Antibody mutations at the interface with a macro domain-containing protein

The target is a macro domain-containing protein, with the sequence: MIHIVQGDLLKSDCTVIAHQCNCFSTMGAGIAKQIKNMYPQAYEADKSFPYSPEVRLGKLSYAYIPEKPIIIFNLYGQYDYGRSGVKTNYRALYSAMDSMFCILDEYPVPFPIKIGMPYGIGCGLAGGDWNIVYKMIEKLSVKYNRDVYLYKLK

The starting antibody Fv, with its heavy chain (HC) and light chain (LC) each numbered sequentially, is: VH: QVQLQQWGAGLLKPSETLSLTCAVYGGSIKPHFLSWIRQPPGKGLEWIGEIDDSGNTNYNPSLKSRVTISVDTSKNQFSLKLSSVTAADTAVYYCARLDQLLVSLHLVNWGQGTLVTVSS VL: DVVMTQSPLSLPVTPGEPASISCRSSQSLRISDDYNSLDWYLQKPGQSPQLLIYLASNRFSGVPDRFSGSGSGTDFTLKISRVEAEDVGVYYCMQHLDGPITFGQGTKVEIK

All structures and outcomes described here are computed predictions, and none rests on a binding measurement.

The first design carries HC L102G, in CDR-H3. Modelled in complex with the target, this variant appears to bind more weakly than the starting antibody. The leucine forms a backbone-to-backbone hydrogen bond with Y64 in a target strand, whereas the glycine loses that bond and only grazes target Y62. Glycine has the same backbone groups, so its greater flexibility may be what lets the loop drift. The mutation is discarded.

The next design places HC D99Y in CDR-H3. Put simply, the antibody is predicted to stick to the target about as well as before. The aspartate hydrogen-bonds to target Y107 but lies near the like charge of target E106. Tyrosine removes that charge and rests against Y107 without the hydrogen bond. The gain and loss plausibly cancel, and the starting antibody remains the best design so far.

HC F33L, in CDR-H1, counts as a large loss for predicted binding. The phenylalanine lies against target Y51, V55 and K59, bridging a loop, a helix and a strand. With leucine, the antibody cannot be placed reliably on the target, so there are no new contacts to interpret. A smaller aliphatic side chain may be unable to cover the surface that the flat ring spans. Phenylalanine is retained.

The HC Q100H mutation, in CDR-H3, seems to help binding in the model. Both glutamine and histidine hydrogen-bond to the backbone of target Y62 and pack against that strand residue, so the contacts alone do not explain the gain. One possibility is that the imidazole ring presents its hydrogen-bonding group more rigidly than the flexible amide does. This becomes the best design so far, and HC H100 is carried forward.

HC L102G is then applied to the design containing HC H100. In this variant, the predicted hold on the target is far weaker. Here the glycine keeps the backbone hydrogen bond that leucine makes with target Y64. Elsewhere, the backbone of HC H100 gains a hydrogen bond to target Y62, while LC S32 loses its bond to target E44. Keeping the Y64 bond is evidently not enough, which suggests that the leucine side chain helps to organize the loop. The mutation is rejected.

The HC V103I variant, altered in CDR-H3, is modelled as a stronger binder than the best design so far. The valine contacts Q41 and A45 on a target helix and A63 on a target strand. Isoleucine keeps both alanines and meets target E44 in place of Q41. Alanines leave room for a nonpolar partner, and the extra carbon probably fills the space between helix and strand more completely. The best design so far now carries HC H100 and HC I103.

The following design introduces HC F33V in CDR-H1. In short, it is expected to make the antibody stick much less tightly.The phenylalanine in the best design so far contacts target F49, Y51, V55 and K59, whereas valine only brushes Y51. Packing is also lost between HC E50 and target Y51, LC I31 and target E44, and LC H96 and target P50, although HC H32 gains a hydrogen bond to target E106. The spread of these losses suggests that the ring helps seat both chains, and it is kept.

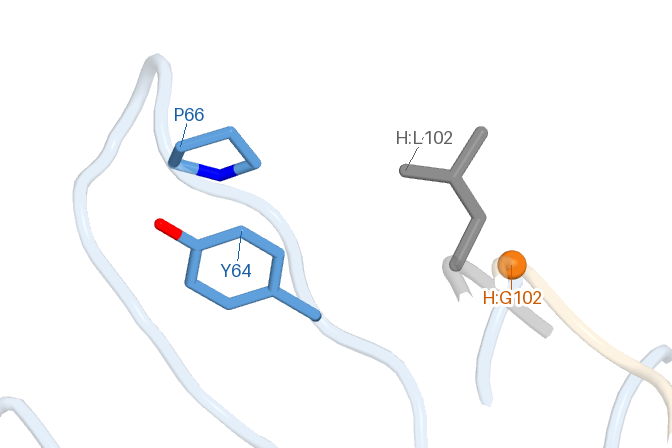
HC L102G in the starting antibody is shown with target Y64 and P66, with the old side chain in gray, the new one in orange and target residues in blue. In every panel, a dashed line is a polar contact in that particular model; the description keeps to bonds found in a majority of the models.



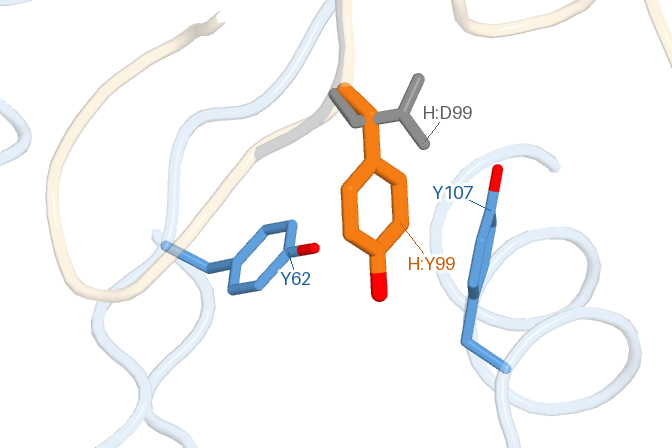
HC D99Y is shown with target Y62 and Y107.



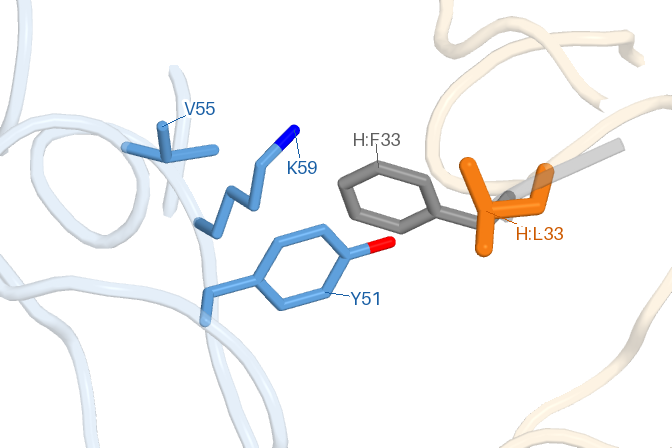
HC F33L in the starting antibody is shown with target Y51, V55 and K59.



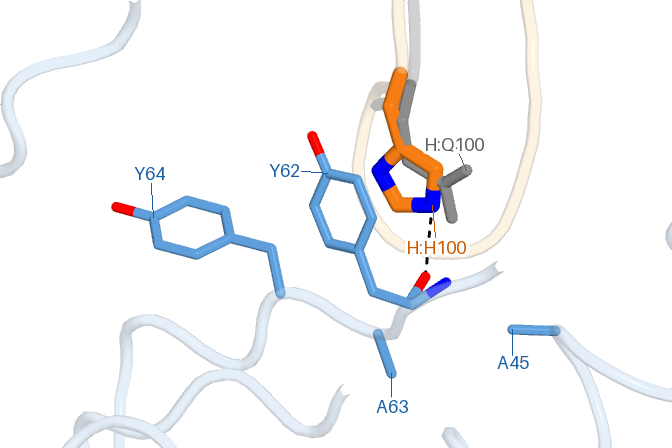
HC Q100H is shown with target A45, Y62, A63 and Y64.



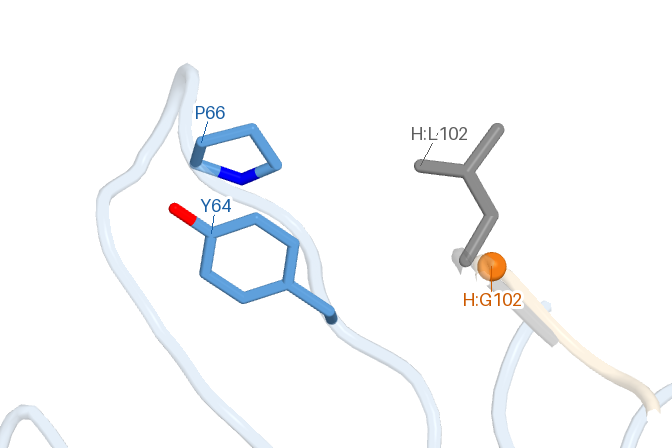
HC L102G in the HC H100 design is shown with target Y64 and P66.



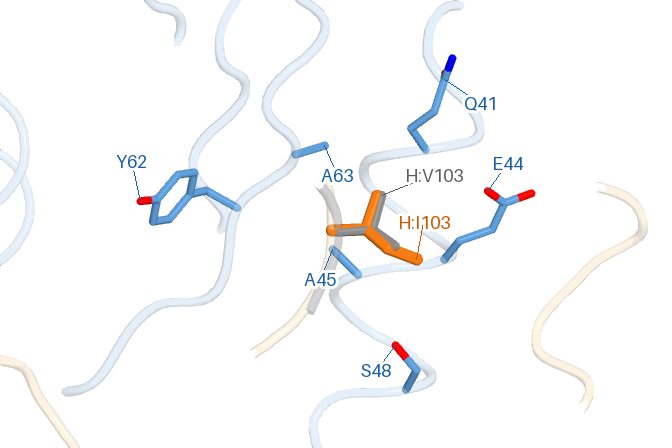
HC V103I is shown with target Q41, E44, A45 and A63.



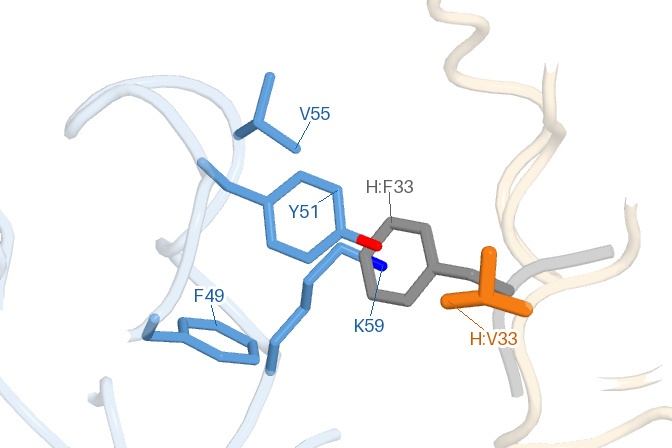
HC F33V is shown with target F49, Y51, V55 and K59.

LC Y35F, in CDR-L1, can be called neutral for predicted binding. The tyrosine leans on target E44, while phenylalanine makes only glancing contact with target Q41 and E44. The hydroxyl group and the closer packing that accompanies it apparently contribute little at this helix. The mutation is not adopted.

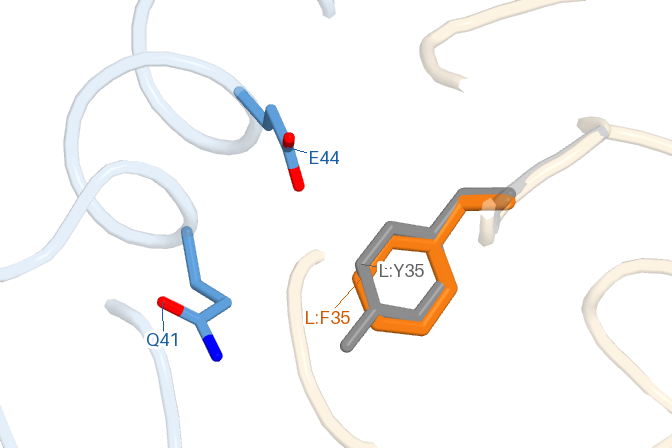
LC Y35F is shown with target Q41 and E44.

The HC K30N mutation, in CDR-H1, seems to make little difference to computed binding. The lysine forms a salt bridge with D98 on a target helix, and the shorter, neutral asparagine has no consistent contact with the target. HC H32 gains a hydrogen bond to target E106, and HC F33 loses contact with target F49. Either the salt bridge is worth little, as is common for ion pairs exposed to water, or the new bond compensates. Lysine stays.

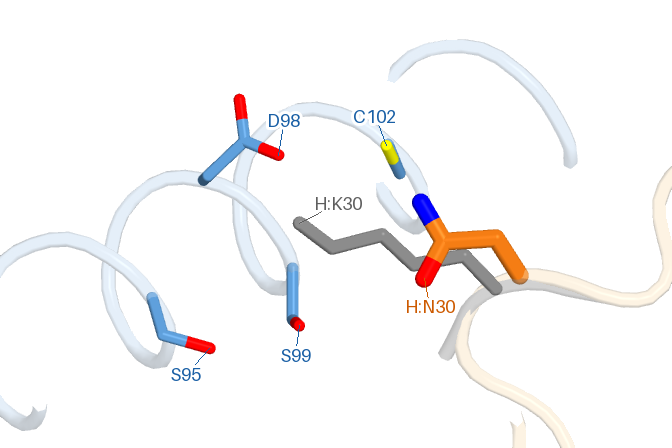
HC K30N is shown with target S95, D98, S99 and C102.

In the LC S32D variant, altered in CDR-L1, the modelled hold on the target is weaker. The serine touches target E44 and hydrogen-bonds to it. Aspartate still touches E44 but replaces a hydrogen-bond donor with a negative charge beside the glutamate. The lost bond and the repulsion are the likely causes, and serine is retained.

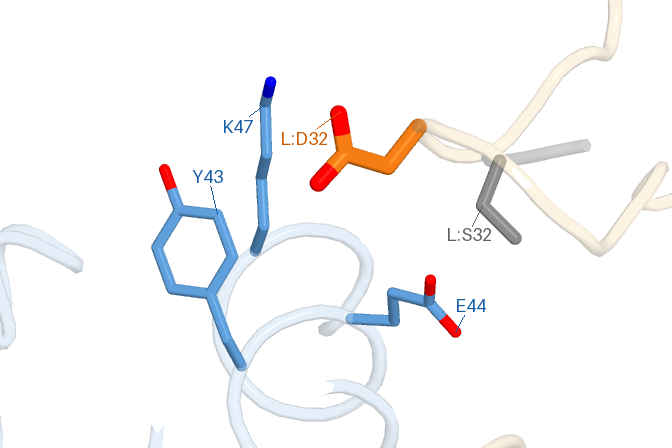
LC S32D is shown with target Y43, E44 and K47.

The HC L102T variant, modelled with the target, appears to be a weaker binder than the best design so far. Threonine preserves the backbone hydrogen bond from CDR-H3 to target Y64, but HC D99 now sits close to the like charge of target E106. Both flexible glycine and polar, beta-branched threonine fall short here, so leucine may favor a loop shape that neither reproduces. The mutation is discarded.

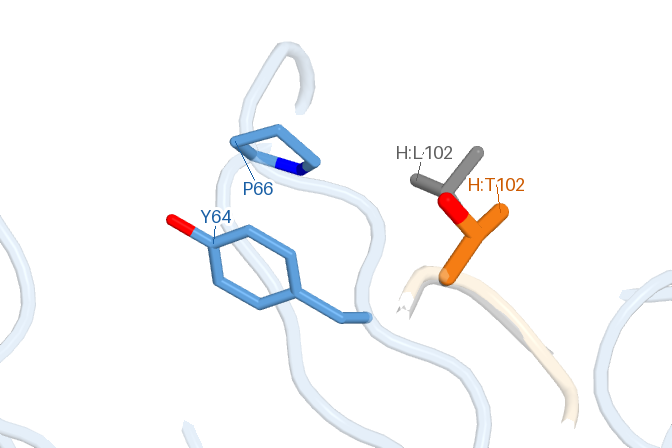
HC L102T is shown with target Y64 and P66.

Another design carries HC L105I in CDR-H3. Put simply, predicted binding is about as tight as before. Leucine contacts F49 and Y51 in a target loop, whereas isoleucine reaches only Y51, and HC F33 also loses its contact with F49. That both losses are tolerated suggests that packing against F49 is not essential. The best design so far is unchanged.

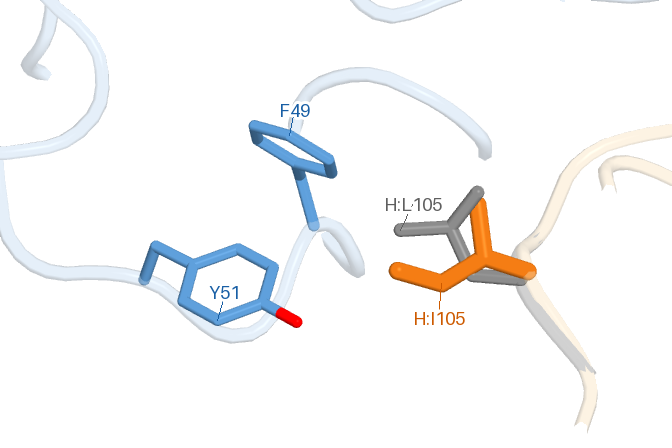
HC L105I is shown with target F49 and Y51.

HC F33L, now made alongside HC H100 and HC I103, amounts to a large setback for predicted binding. Leucine contacts target P50 and Y51 but gives up the ring's contacts with target F49, V55 and K59. HC E50 loses both its hydrogen bond and its packing with target Y51, and HC I103 leaves target A63. New contacts form between HC D52 and target Y51, HC L105 and target P50, and LC Y35 and target Q41. The interface seems to shift around the smaller side chain without recovering its fit, and phenylalanine is kept.

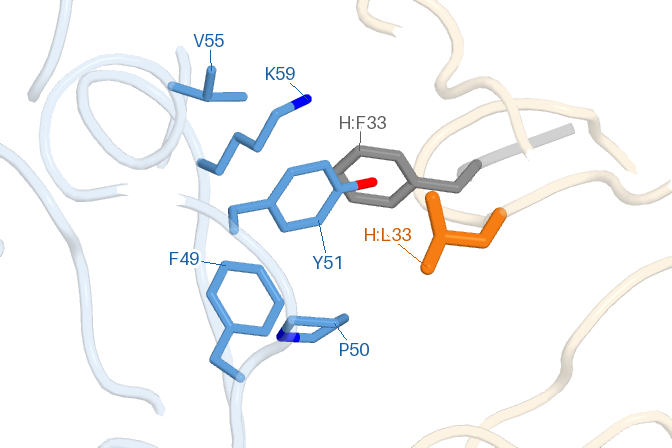
HC F33L is shown with target F49, P50, Y51, V55 and K59.

The HC D99I mutation, in CDR-H3, seems neither to help nor to hurt modelled binding. Isoleucine exchanges the aspartate's hydrogen bond to target Y107 for packing against the same residue, and HC F33 loses contact with target K59. Together with the tyrosine result, this suggests that polar and nonpolar contacts with Y107 serve about equally well. Aspartate remains.

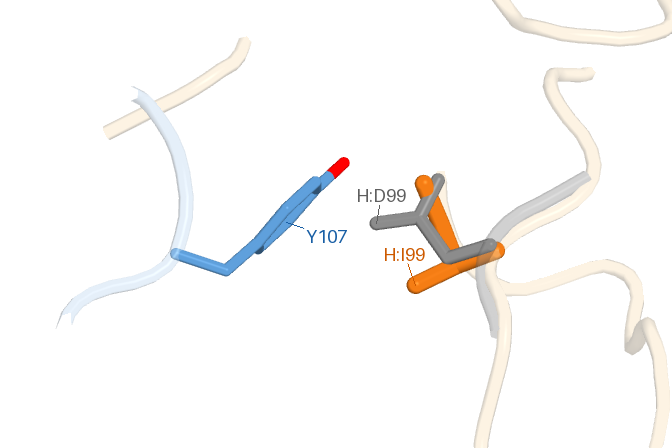
HC D99I is shown with target Y107.

In the HC H100L variant, altered in CDR-H3, the predicted hold on the target is far weaker. The histidine side chain hydrogen-bonds to the backbone of target Y62. Leucine still lies against Y62 but can hydrogen-bond to it only through its own backbone. HC D53 loses a salt bridge with target K59, and HC F33 loses contact with target F49. A new hydrogen bond from HC H32 to target E106 does not compensate, nor does added packing of HC D99 against target Y107 and HC L102 against target Y64. Since glutamine and histidine both bond to the strand's backbone, this site probably needs a polar side chain. Histidine is retained.

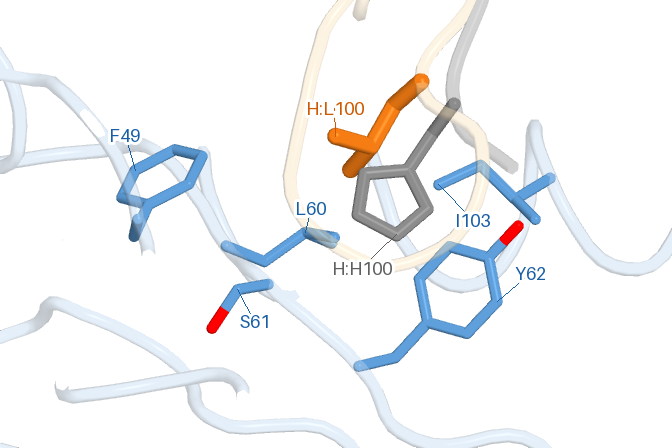
HC H100L is shown with target F49, L60, S61, Y62 and I103, with the old binder superimposed on the new pose.

The best design overall combines HC Q100H and HC V103I. It is predicted to bind far better than the starting antibody, and its interface is modelled with confidence. Its sequence is: VH: QVQLQQWGAGLLKPSETLSLTCAVYGGSIKPHFLSWIRQPPGKGLEWIGEIDDSGNTNYNPSLKSRVTISVDTSKNQFSLKLSSVTAADTAVYYCARLDHLLISLHLVNWGQGTLVTVSS VL: DVVMTQSPLSLPVTPGEPASISCRSSQSLRISDDYNSLDWYLQKPGQSPQLLIYLASNRFSGVPDRFSGSGSGTDFTLKISRVEAEDVGVYYCMQHLDGPITFGQGTKVEIK

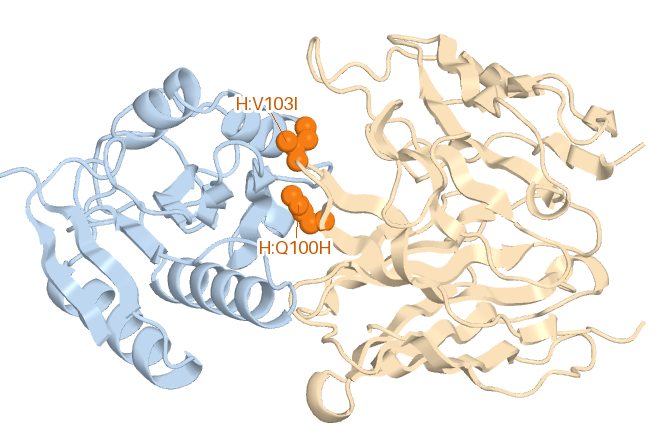
The final complex is shown with the target in pale blue, the antibody in pale orange and the side chains of HC H100 and HC I103 as orange spheres.

Among the positions tested, the predictions place most weight on HC 33 and on HC 100, 102 and 103 in CDR-H3. They favor phenylalanine at HC 33, spanning target Y51, V55 and K59, and a hydrogen-bonding side chain at HC 100 for the backbone of target Y62, with histidine ahead of glutamine. They also favor leucine at HC 102, where the loop pairs with target Y64, and isoleucine over valine at HC 103, against target A45 and A63. At LC 32, a neutral donor such as serine suits target E44.

HC 30, HC 99, HC 105 and LC 35 tolerate the substitutions tried, without a predicted gain. The predictions argue against smaller aliphatic residues at HC 33, nonpolar leucine at HC 100, glycine or threonine at HC 102, and a negative charge at LC 32 beside target E44.